# Substitutions in an antibody against the Stormageddonvirus head-to-tail stopper

The target is the Stormageddonvirus head-to-tail stopper, possibly just one domain of it: MYIRSCKGHRPPSLTEEIPMNDMMHRPEVSFPLRAIGKGEYEGTKVINGTKVVMNADKSMWAENTWSLHVWTVKADEDGYERYTLIHKSTEWSLKDCRMQAKMIATYEI

The starting binder is an antibody Fv: VH: EVQLVESGGGLVQPGGSLRLSCAASGYTPGGPIFHWVRQAPGKGLEWVGYNRYRSGSTNYNEKFKGRFTISSDKSKNTAYLQMNSLRAEDTAVYYCSRSVSFTELDYWGQGTLVTVSS VL: DIQMTQSPSSLSASVGDRVTITCRASQAIKNFLAWYQQKPGKAPKLLIYSASTLATGVPSRFSGSGSGTDFTLTISSLQPEDFATYYCQEVQTIPYTFGQGTKVEIK

Co-folded model of the target and the binder:
Amino acid sequence: MYIRSCKGHRPPSLTEEIPMNDMMHRPEVSFPLRAIGKGEYEGTKVINGTKVVMNADKSMWAENTWSLHVWTVKADEDGYERYTLIHKSTEWSLKDCRMQAKMIATYEI
Amino acid sequence: EVQLVESGGGLVQPGGSLRLSCAASGYTPGGPIFHWVRQAPGKGLEWVGYNRYRSGSTNYNEKFKGRFTISSDKSKNTAYLQMNSLRAEDTAVYYCSRSVSFTELDYWGQGTLVTVSS
Amino acid sequence: DIQMTQSPSSLSASVGDRVTITCRASQAIKNFLAWYQQKPGKAPKLLIYSASTLATGVPSRFSGSGSGTDFTLTISSLQPEDFATYYCQEVQTIPYTFGQGTKVEIK
């Protein structure tokens, strides 16, 4: 981090401070979404001990419209998986679904 | 326009098996998600499960664990509900419903009646 | 499983009446709730999803509100074709649970 100074040199010790934007961010968590059919994308990943499933699906009715669904998944004693919806949104594109998936994986799980 | 036609209902004895079909017609990019919902005579609606047509991914109401299996045939645009070890309380009209996303049941068939009695 | 409790179980009303049906979830479900209309001998029809969004082709006299645990379906001026049974459904956690239904009858 630099301090503007008429005296020339940066103070060497100030770089140990965490930049403001790092205090507002966690390390990024990637969440790849892979094709499982035409216009259907899915990813599955364990994040902080929680199984997460995300789906990005292209609308059959509206141009430039995708839906993103995010579930957390918890198995019971018998192995039955219970899906809980934690996010549902409409996005312009698959690219936007991918960006949103990363944001949710990073900040909301 | 999406149209859904259920078939395969009928009378069956307790312990018996029956396979229901849900044939879909109409254009659907990316493929449909099929839900099964049942309604006992004079009663409310009960969600059975769904199948993502293209991936084959399924989820079930735990109540039917081990007895009911949902599947699909990509070449026929048809979903199936295989019901085994049937009981009297499984008597109901069985609907298929179709959604582009997982949760909105916006297209429904007219249902097929399953009667389980000795 | 999430329990969905509708109130009332039935009601009688006249054409032109304002009708209010409530649905309570046993745990918070955000806005992940749908409303359906079902007439005798017919399949259900989607009215409202995401608690308050009207489905395509649904008349504007229908409205939905609420979030969390308490949800309301309102028919602002009841029409003859609105006499039916109405169901809510939570769509957050499988199994996707329906309310027990509310029958709206002619007074």

The site spans several target strands and adjoining loops. It offers the hydrophobic Met60, Trp61, Trp71, Tyr83 and Leu85, alongside the charged Glu40, Asp57, Arg82 and Lys88. Numbering is sequential along each chain, and residues without a heavy-chain or light-chain label belong to the target.

All structures and binding effects here are model predictions, so experiments could tell a different story. Each candidate is compared with the baseline, the best design so far.

## Heavy-chain Phe102 to Thr; light-chain Lys30 to Arg and Ser50 to Met

Heavy-chain Phe102 rests against Asn55, His69 and Trp71. Light-chain Lys30 hydrogen-bonds to the Ile86 backbone, and light-chain Ser50 grazes Lys88. What happens when all three change?

The candidate ranks far worse, with no reliable pose. Threonine may be too small and polar to cover Trp71, though the other substitutions could share the blame.

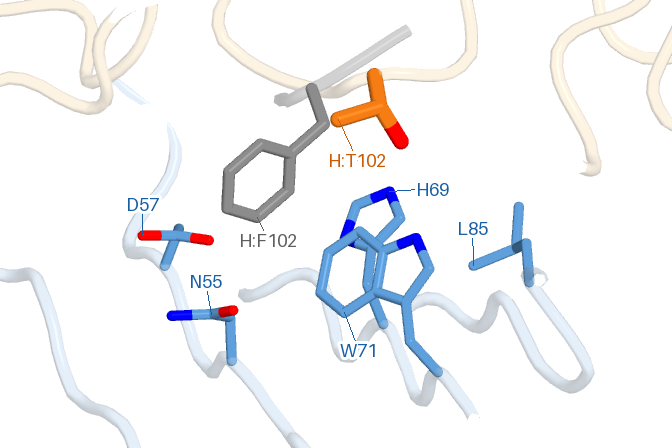
Heavy-chain Phe102 to Thr, overlaid on the baseline pose near Asn55, His69 and Trp71, with the old side chain gray, the new one orange and target residues blue. These views use one predicted model apiece and draw its polar contacts as dashes; some don't hold up in repeat predictions, and the text doesn't count them.

## Heavy-chain Ser101 to Gly; light-chain Thr53 to Asn and Gln92 to Tyr

Light-chain Gln92 lies against Thr84 and Leu85, pairing backbones with the latter. Heavy-chain Ser101 brushes His69 and Lys88, while light-chain Thr53 has no lasting contact. How does this combination fare?

It is predicted to impair binding, and its placement is uncertain. Tyrosine might crowd the backbone pairing, or glycine might loosen CDR-H3.

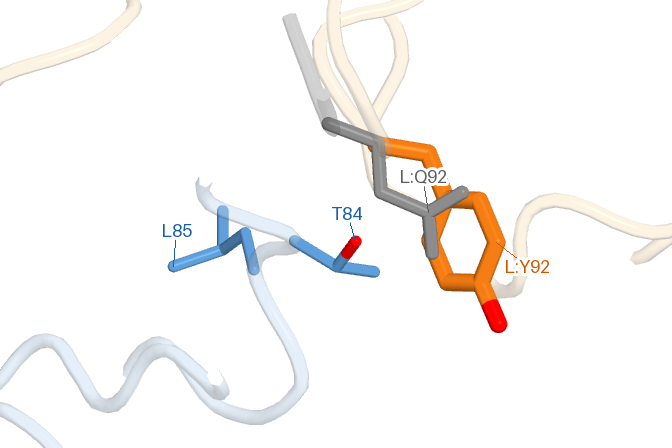
Light-chain Gln92 to Tyr, with Thr84 and Leu85.

## Heavy-chain Thr28 to Val and Glu104 to Asp; light-chain Gln92 to Tyr

Heavy-chain Thr28 touches Met60, and heavy-chain Glu104 forms a salt bridge with Lys88. What if they change together with light-chain Gln92, the partner of Thr84 and Leu85?

This candidate ranks worse, without a dependable pose. The recurring tyrosine is suspect but never tested alone, and the shorter aspartate may also struggle to reach Lys88.

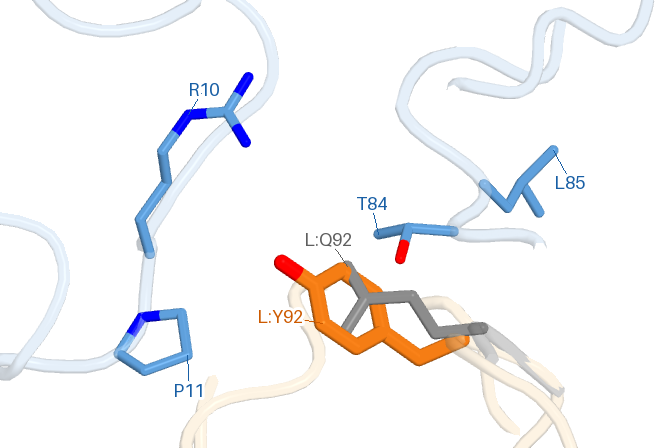
Light-chain Gln92 to Tyr, with Arg10, Pro11, Thr84 and Leu85.

## Heavy-chain Gly31 to Ala and Tyr107 to Lys; light-chain Phe32 to Ile

Heavy-chain Gly31 skims Glu40, heavy-chain Tyr107 leans on Trp61, and light-chain Phe32 covers Leu85 and Ile86. Does the interface need these aromatic rings?

The combination is predicted to be strongly deleterious, and no clear pose emerges. Losing broad, flat surfaces against hydrophobic residues is a plausible cause, but the individual effects cannot be separated.

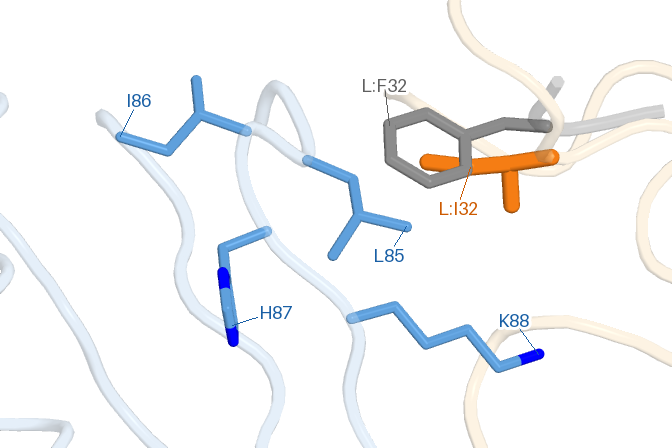
Light-chain Phe32 to Ile, overlaid on the baseline pose beside Leu85, Ile86, His87 and Lys88.

## Heavy-chain Glu104 to His; light-chain Ser50 to Thr and Tyr96 to His

Heavy-chain Glu104 pairs with Lys88, which light-chain Ser50 just reaches, and light-chain Tyr96 grazes Trp71. What follows from replacing them?

The ranking is far worse and the binding geometry unresolved. Histidine cannot supply the negative charge that complements Lys88, which may account for part of the loss.

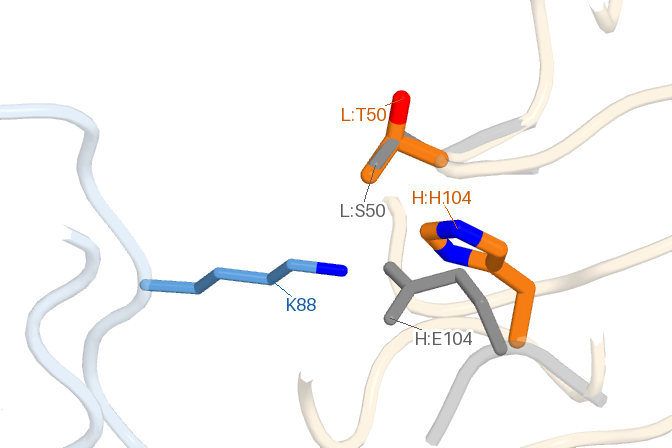
Heavy-chain Glu104 to His and light-chain Ser50 to Thr, overlaid on the baseline pose at Lys88.

## Heavy-chain Gly30 to Ile, Arg52 to His and Thr103 to Ser

Heavy-chain Arg52 makes salt bridges to Glu40 and Asp57. Heavy-chain Gly30 and Thr103 only skim Glu40 and Lys88, respectively. Can histidine stand in for arginine in this company?

The candidate ranks worse and cannot be placed with confidence. Shorter and mostly uncharged, histidine probably serves the acidic pair poorly, although it is not the only change.

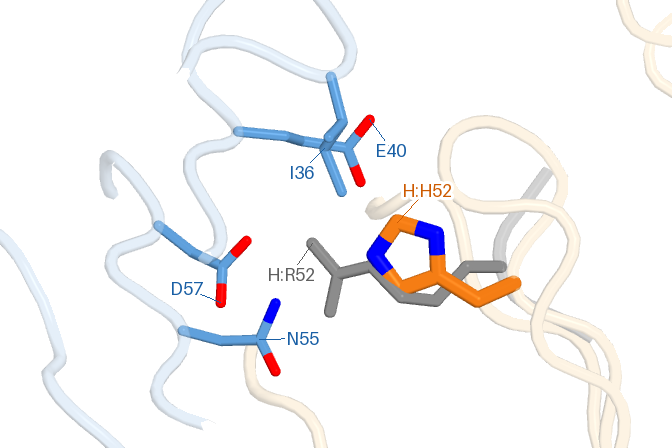
Heavy-chain Arg52 to His, overlaid on the baseline pose near Ile36, Glu40, Asn55 and Asp57.

## Heavy-chain Arg54 to Met

Heavy-chain Arg54 lies against Glu40 without a salt bridge. Would a long, nonpolar side chain do as well?

On its own, methionine is predicted to impair binding, leaving the pose in doubt. The likely lesson is that a neighbor of Glu40 should be polar.

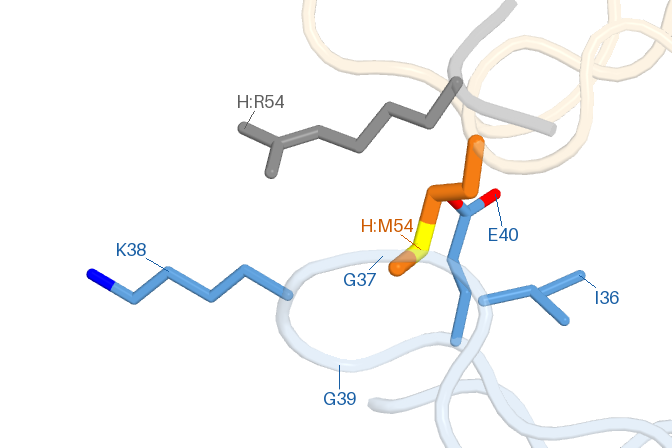
Heavy-chain Arg54 to Met, overlaid on the baseline pose along Ile36 through Glu40.

## Heavy-chain Ser101 to Thr and Asp106 to Ile

Heavy-chain Ser101 has glancing contact with His69 and Lys88, as heavy-chain Asp106 does with Trp61. What does extra hydrophobic surface do here?

The pair is predicted to be neutral, so the baseline stays. The threonine meets His69, the isoleucine meets Trp61, and light-chain Phe32 reaches Lys88. However, heavy-chain Phe102 loses His69, so gains and losses may cancel.

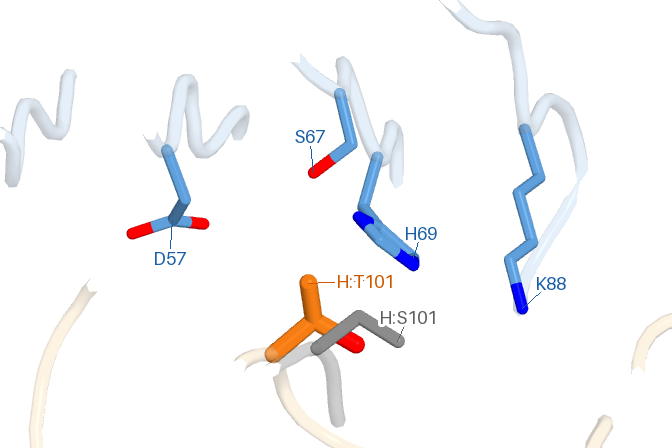
Heavy-chain Ser101 to Thr, with Asp57, Ser67, His69 and Lys88.

## Heavy-chain Arg54 to Asn and Phe102 to Leu

Heavy-chain Arg54 adjoins Glu40, while heavy-chain Phe102 covers Asn55, His69 and Trp71. How do smaller replacements compare?

They are predicted to be beneficial, and both enter the baseline. The asparagine hydrogen-bonds to the Lys38 backbone and, through side chain and backbone, to Glu40. The leucine keeps the phenylalanine's partners. The new polar bonds are an appealing explanation, consistent with methionine's poor showing, but neither substitution is isolated.

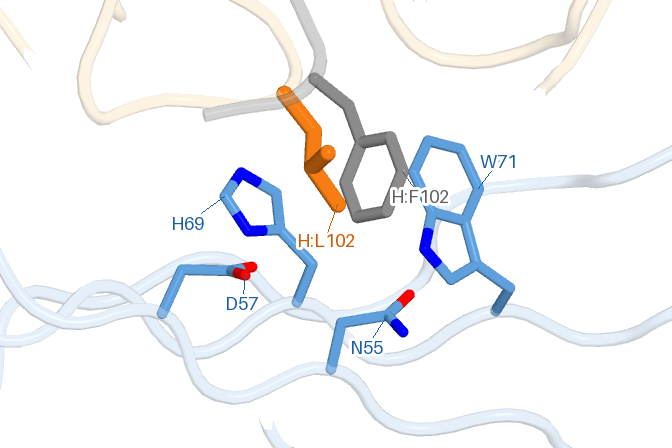
Heavy-chain Phe102 to Leu, with Asn55, Asp57, His69 and Trp71.

## Heavy-chain Gly30 to Tyr and Val100 to Gln

In this baseline, heavy-chain Gly30 brushes Ser59, Met60 and Trp61, and heavy-chain Val100 only grazes Ser67. What do larger side chains achieve?

The ranking is about the same, and the pair is not adopted. The glutamine reaches Ser59 and hydrogen-bonds to the Met60 backbone, while the tyrosine merely skims Trp61. The added contacts bring no evident benefit.

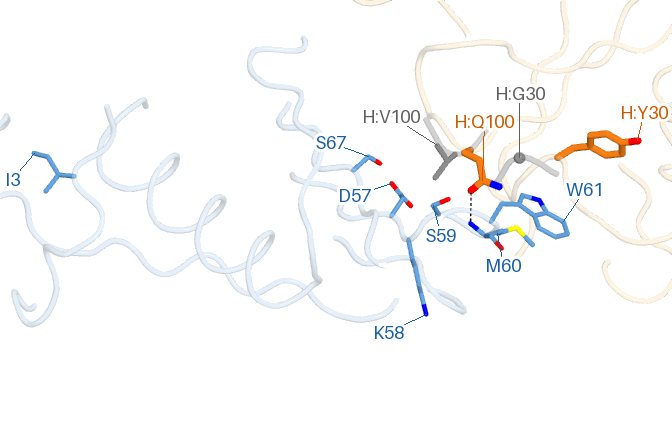
Heavy-chain Val100 to Gln and Gly30 to Tyr, beside Asp57 through Trp61 and Ser67.

## Heavy-chain Tyr53 to Ile

Heavy-chain Tyr53 makes only faint contact with Glu40. Does its ring matter?

The substitution is predicted to be neutral and is left behind. Isoleucine is just as peripheral, which probably explains the tolerance. Elsewhere, heavy-chain Gly30 and Ser101 gain hydrogen bonds to Met60 and His69, respectively, while light-chain Phe32 loses His87.

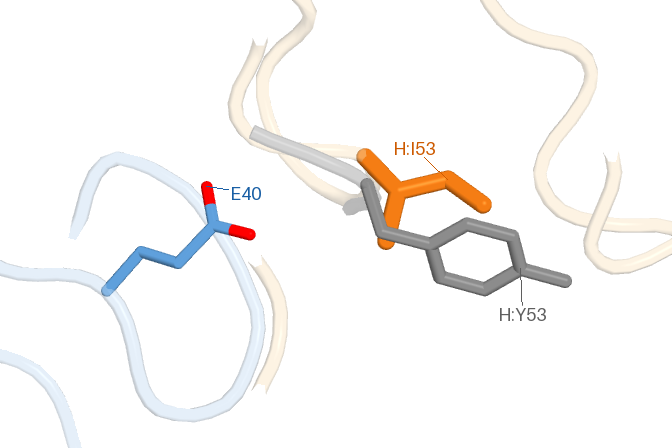
Heavy-chain Tyr53 to Ile, with Glu40.

## Heavy-chain Tyr107 to Arg

Heavy-chain Tyr107 has no persistent target contact in the current baseline. What does arginine offer here?

It ranks worse, even though the arginine reaches Trp61 and heavy-chain Val100 meets Met60. Light-chain Phe32 slips off His87, but the contacts do not clearly explain the result. With the earlier lysine candidate, this hints that positive charge suits the position poorly.

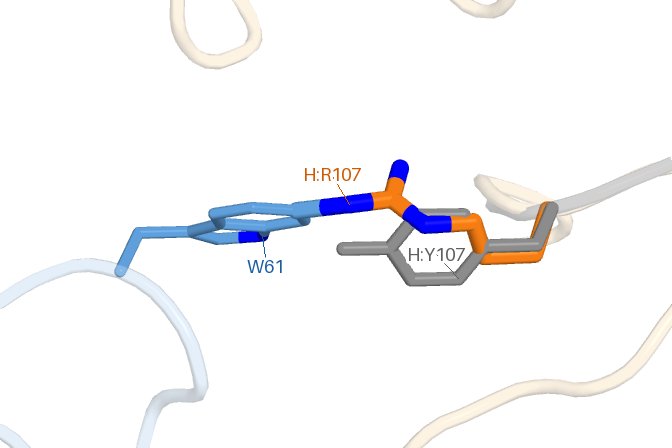
Heavy-chain Tyr107 to Arg near Trp61, with the baseline overlaid on the new pose.

## Light-chain Phe32 to Val, Tyr49 to Arg and Ser50 to Gly

Light-chain Phe32 spans Leu85, Ile86 and His87. Light-chain Tyr49 makes no regular contact, and light-chain Ser50 brushes Lys88. Can this surface be remodeled?

Predicted binding is greatly impaired, with no trustworthy pose. Valine, like isoleucine earlier, may cover too little of the strand, and arginine may add unwelcome charge near Lys88. Neither idea is tested separately.

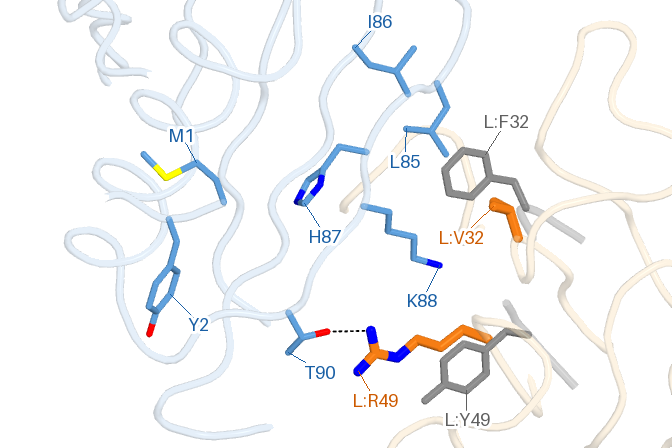
Light-chain Phe32 to Val and Tyr49 to Arg, with target residues including Leu85 through Lys88.

## Heavy-chain Gly30 to Tyr and Val100 to Gln; light-chain Lys30 to Asn

Heavy-chain Gly30 and Val100 still only skim the Ser59 loop and Ser67, respectively. What if their substitutions return while light-chain Lys30, hydrogen-bonded to the Ile86 backbone, also changes?

The candidate ranks better, and all three carry forward. The tyrosine lies against Lys38 and Met60. The glutamine covers Ser59 through Trp61 and bonds to the Met60 backbone. Heavy-chain Arg52 picks up its Glu40 salt bridge again, and heavy-chain Thr103 bonds to His69.

Because the heavy-chain pair alone is neutral, light-chain Asn30 makes the difference in this setting, despite having no stable contact. Removing a positive charge near Lys88 might let the antibody settle differently.

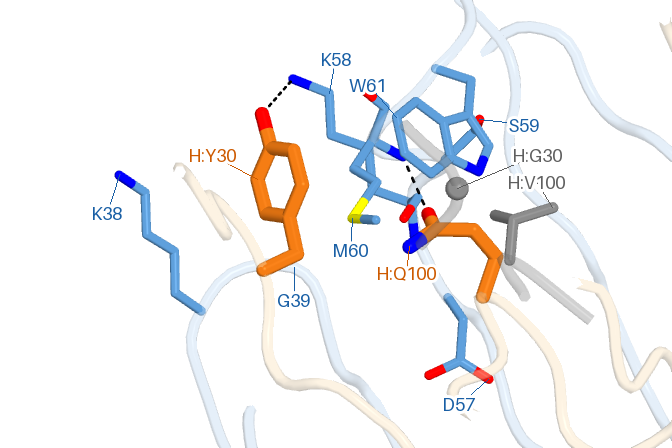
Heavy-chain Val100 to Gln and Gly30 to Tyr, with Lys38, Gly39 and Asp57 through Trp61.

## Light-chain Val91 to Glu

Light-chain Val91 lightly touches Trp71 and Leu85. How does a charge fare beside these hydrophobic residues?

Glutamate is predicted to improve binding and joins the baseline. It forms a salt bridge with Lys88, the likely source of the gain. Light-chain Ser50 also bonds to Lys88, while heavy-chain Thr103 loses both that lysine and Trp71. Farther away, heavy-chain Tyr107 bonds to Trp61 and heavy-chain Asn54 meets Gly37.

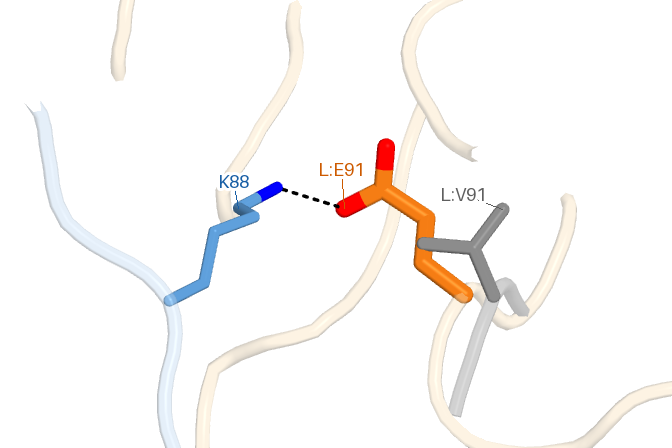
Light-chain Val91 to Glu, with Lys88.

## Heavy-chain Leu102 to Gly; light-chain Ile94 to Trp

Both residues touch Trp71, and light-chain Ile94 also lies against Tyr83 and pairs with its backbone. Can bulk move from one chain to the other?

The exchange ranks far worse and is dropped. The tryptophan keeps those contacts and adds a backbone hydrogen bond to Arg82, but the glycine loses Trp71. Heavy-chain Gln100 and Thr103 lose Met60 and His69, respectively, as CDR-H1 contacts shift. An emptied pocket and a looser CDR-H3 are plausible causes, though the tryptophan may contribute.

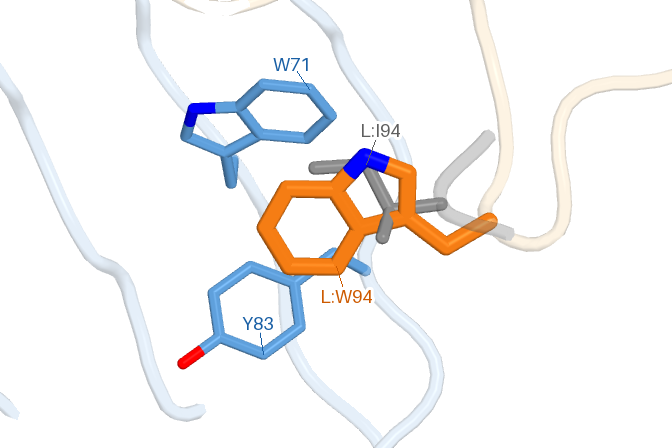
Light-chain Ile94 to Trp, with Trp71 and Tyr83.

## The resulting design and what the target favors

The best design carries heavy-chain Tyr30, Asn54, Gln100 and Leu102, with light-chain Asn30 and Glu91. It ranks far better than the start and has a confidently predicted interface.

Its sequence is: VH: EVQLVESGGGLVQPGGSLRLSCAASGYTPYGPIFHWVRQAPGKGLEWVGYNRYNSGSTNYNEKFKGRFTISSDKSKNTAYLQMNSLRAEDTAVYYCSRSQSLTELDYWGQGTLVTVSS VL: DIQMTQSPSSLSASVGDRVTITCRASQAINNFLAWYQQKPGKAPKLLIYSASTLATGVPSRFSGSGSGTDFTLTISSLQPEDFATYYCQEEQTIPYTFGQGTKVEIK

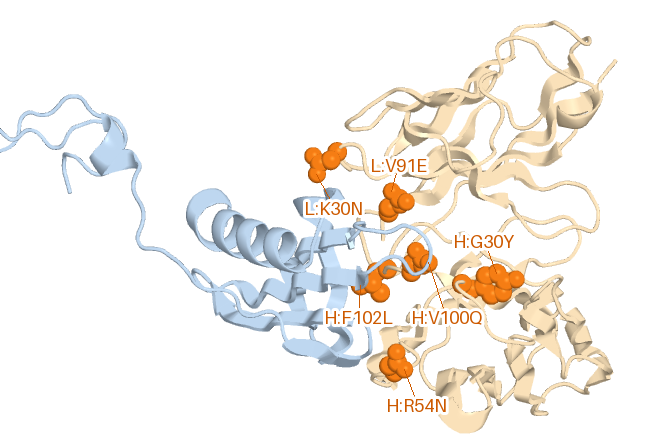
The final complex, with the target pale blue, the binder pale orange and the side chains that differ from the start as orange spheres.

The predictions favor complementary charges around hydrophobic contacts. Lys88 takes acidic partners at heavy-chain 104 and light-chain 91. Glu40 and Asp57 pair with heavy-chain Arg52, supported by a polar residue at heavy-chain 54. At the rim, heavy-chain Glu62 and light-chain Asp1 meet Arg82, and heavy-chain Lys65 meets Asp78, though these go untested.

Trp71 appears to want a substantial hydrophobic side chain at heavy-chain 102, such as leucine or phenylalanine. The strand from Tyr83 to His87 is held by the ring of light-chain Phe32 and the backbone bonds of light-chain Gln92 and Ile94. Heavy-chain Gln100 and Tyr107 engage the loop around Trp61, favored alongside asparagine in place of lysine at light-chain 30.

The predictions argue most directly against methionine at heavy-chain 54 and arginine at heavy-chain 107. Evidence from combined substitutions also discourages shrinking heavy-chain 102 to threonine or glycine, removing the ring at light-chain 32, placing tyrosine at light-chain 92, or giving up the charges at heavy-chain 52 and 104.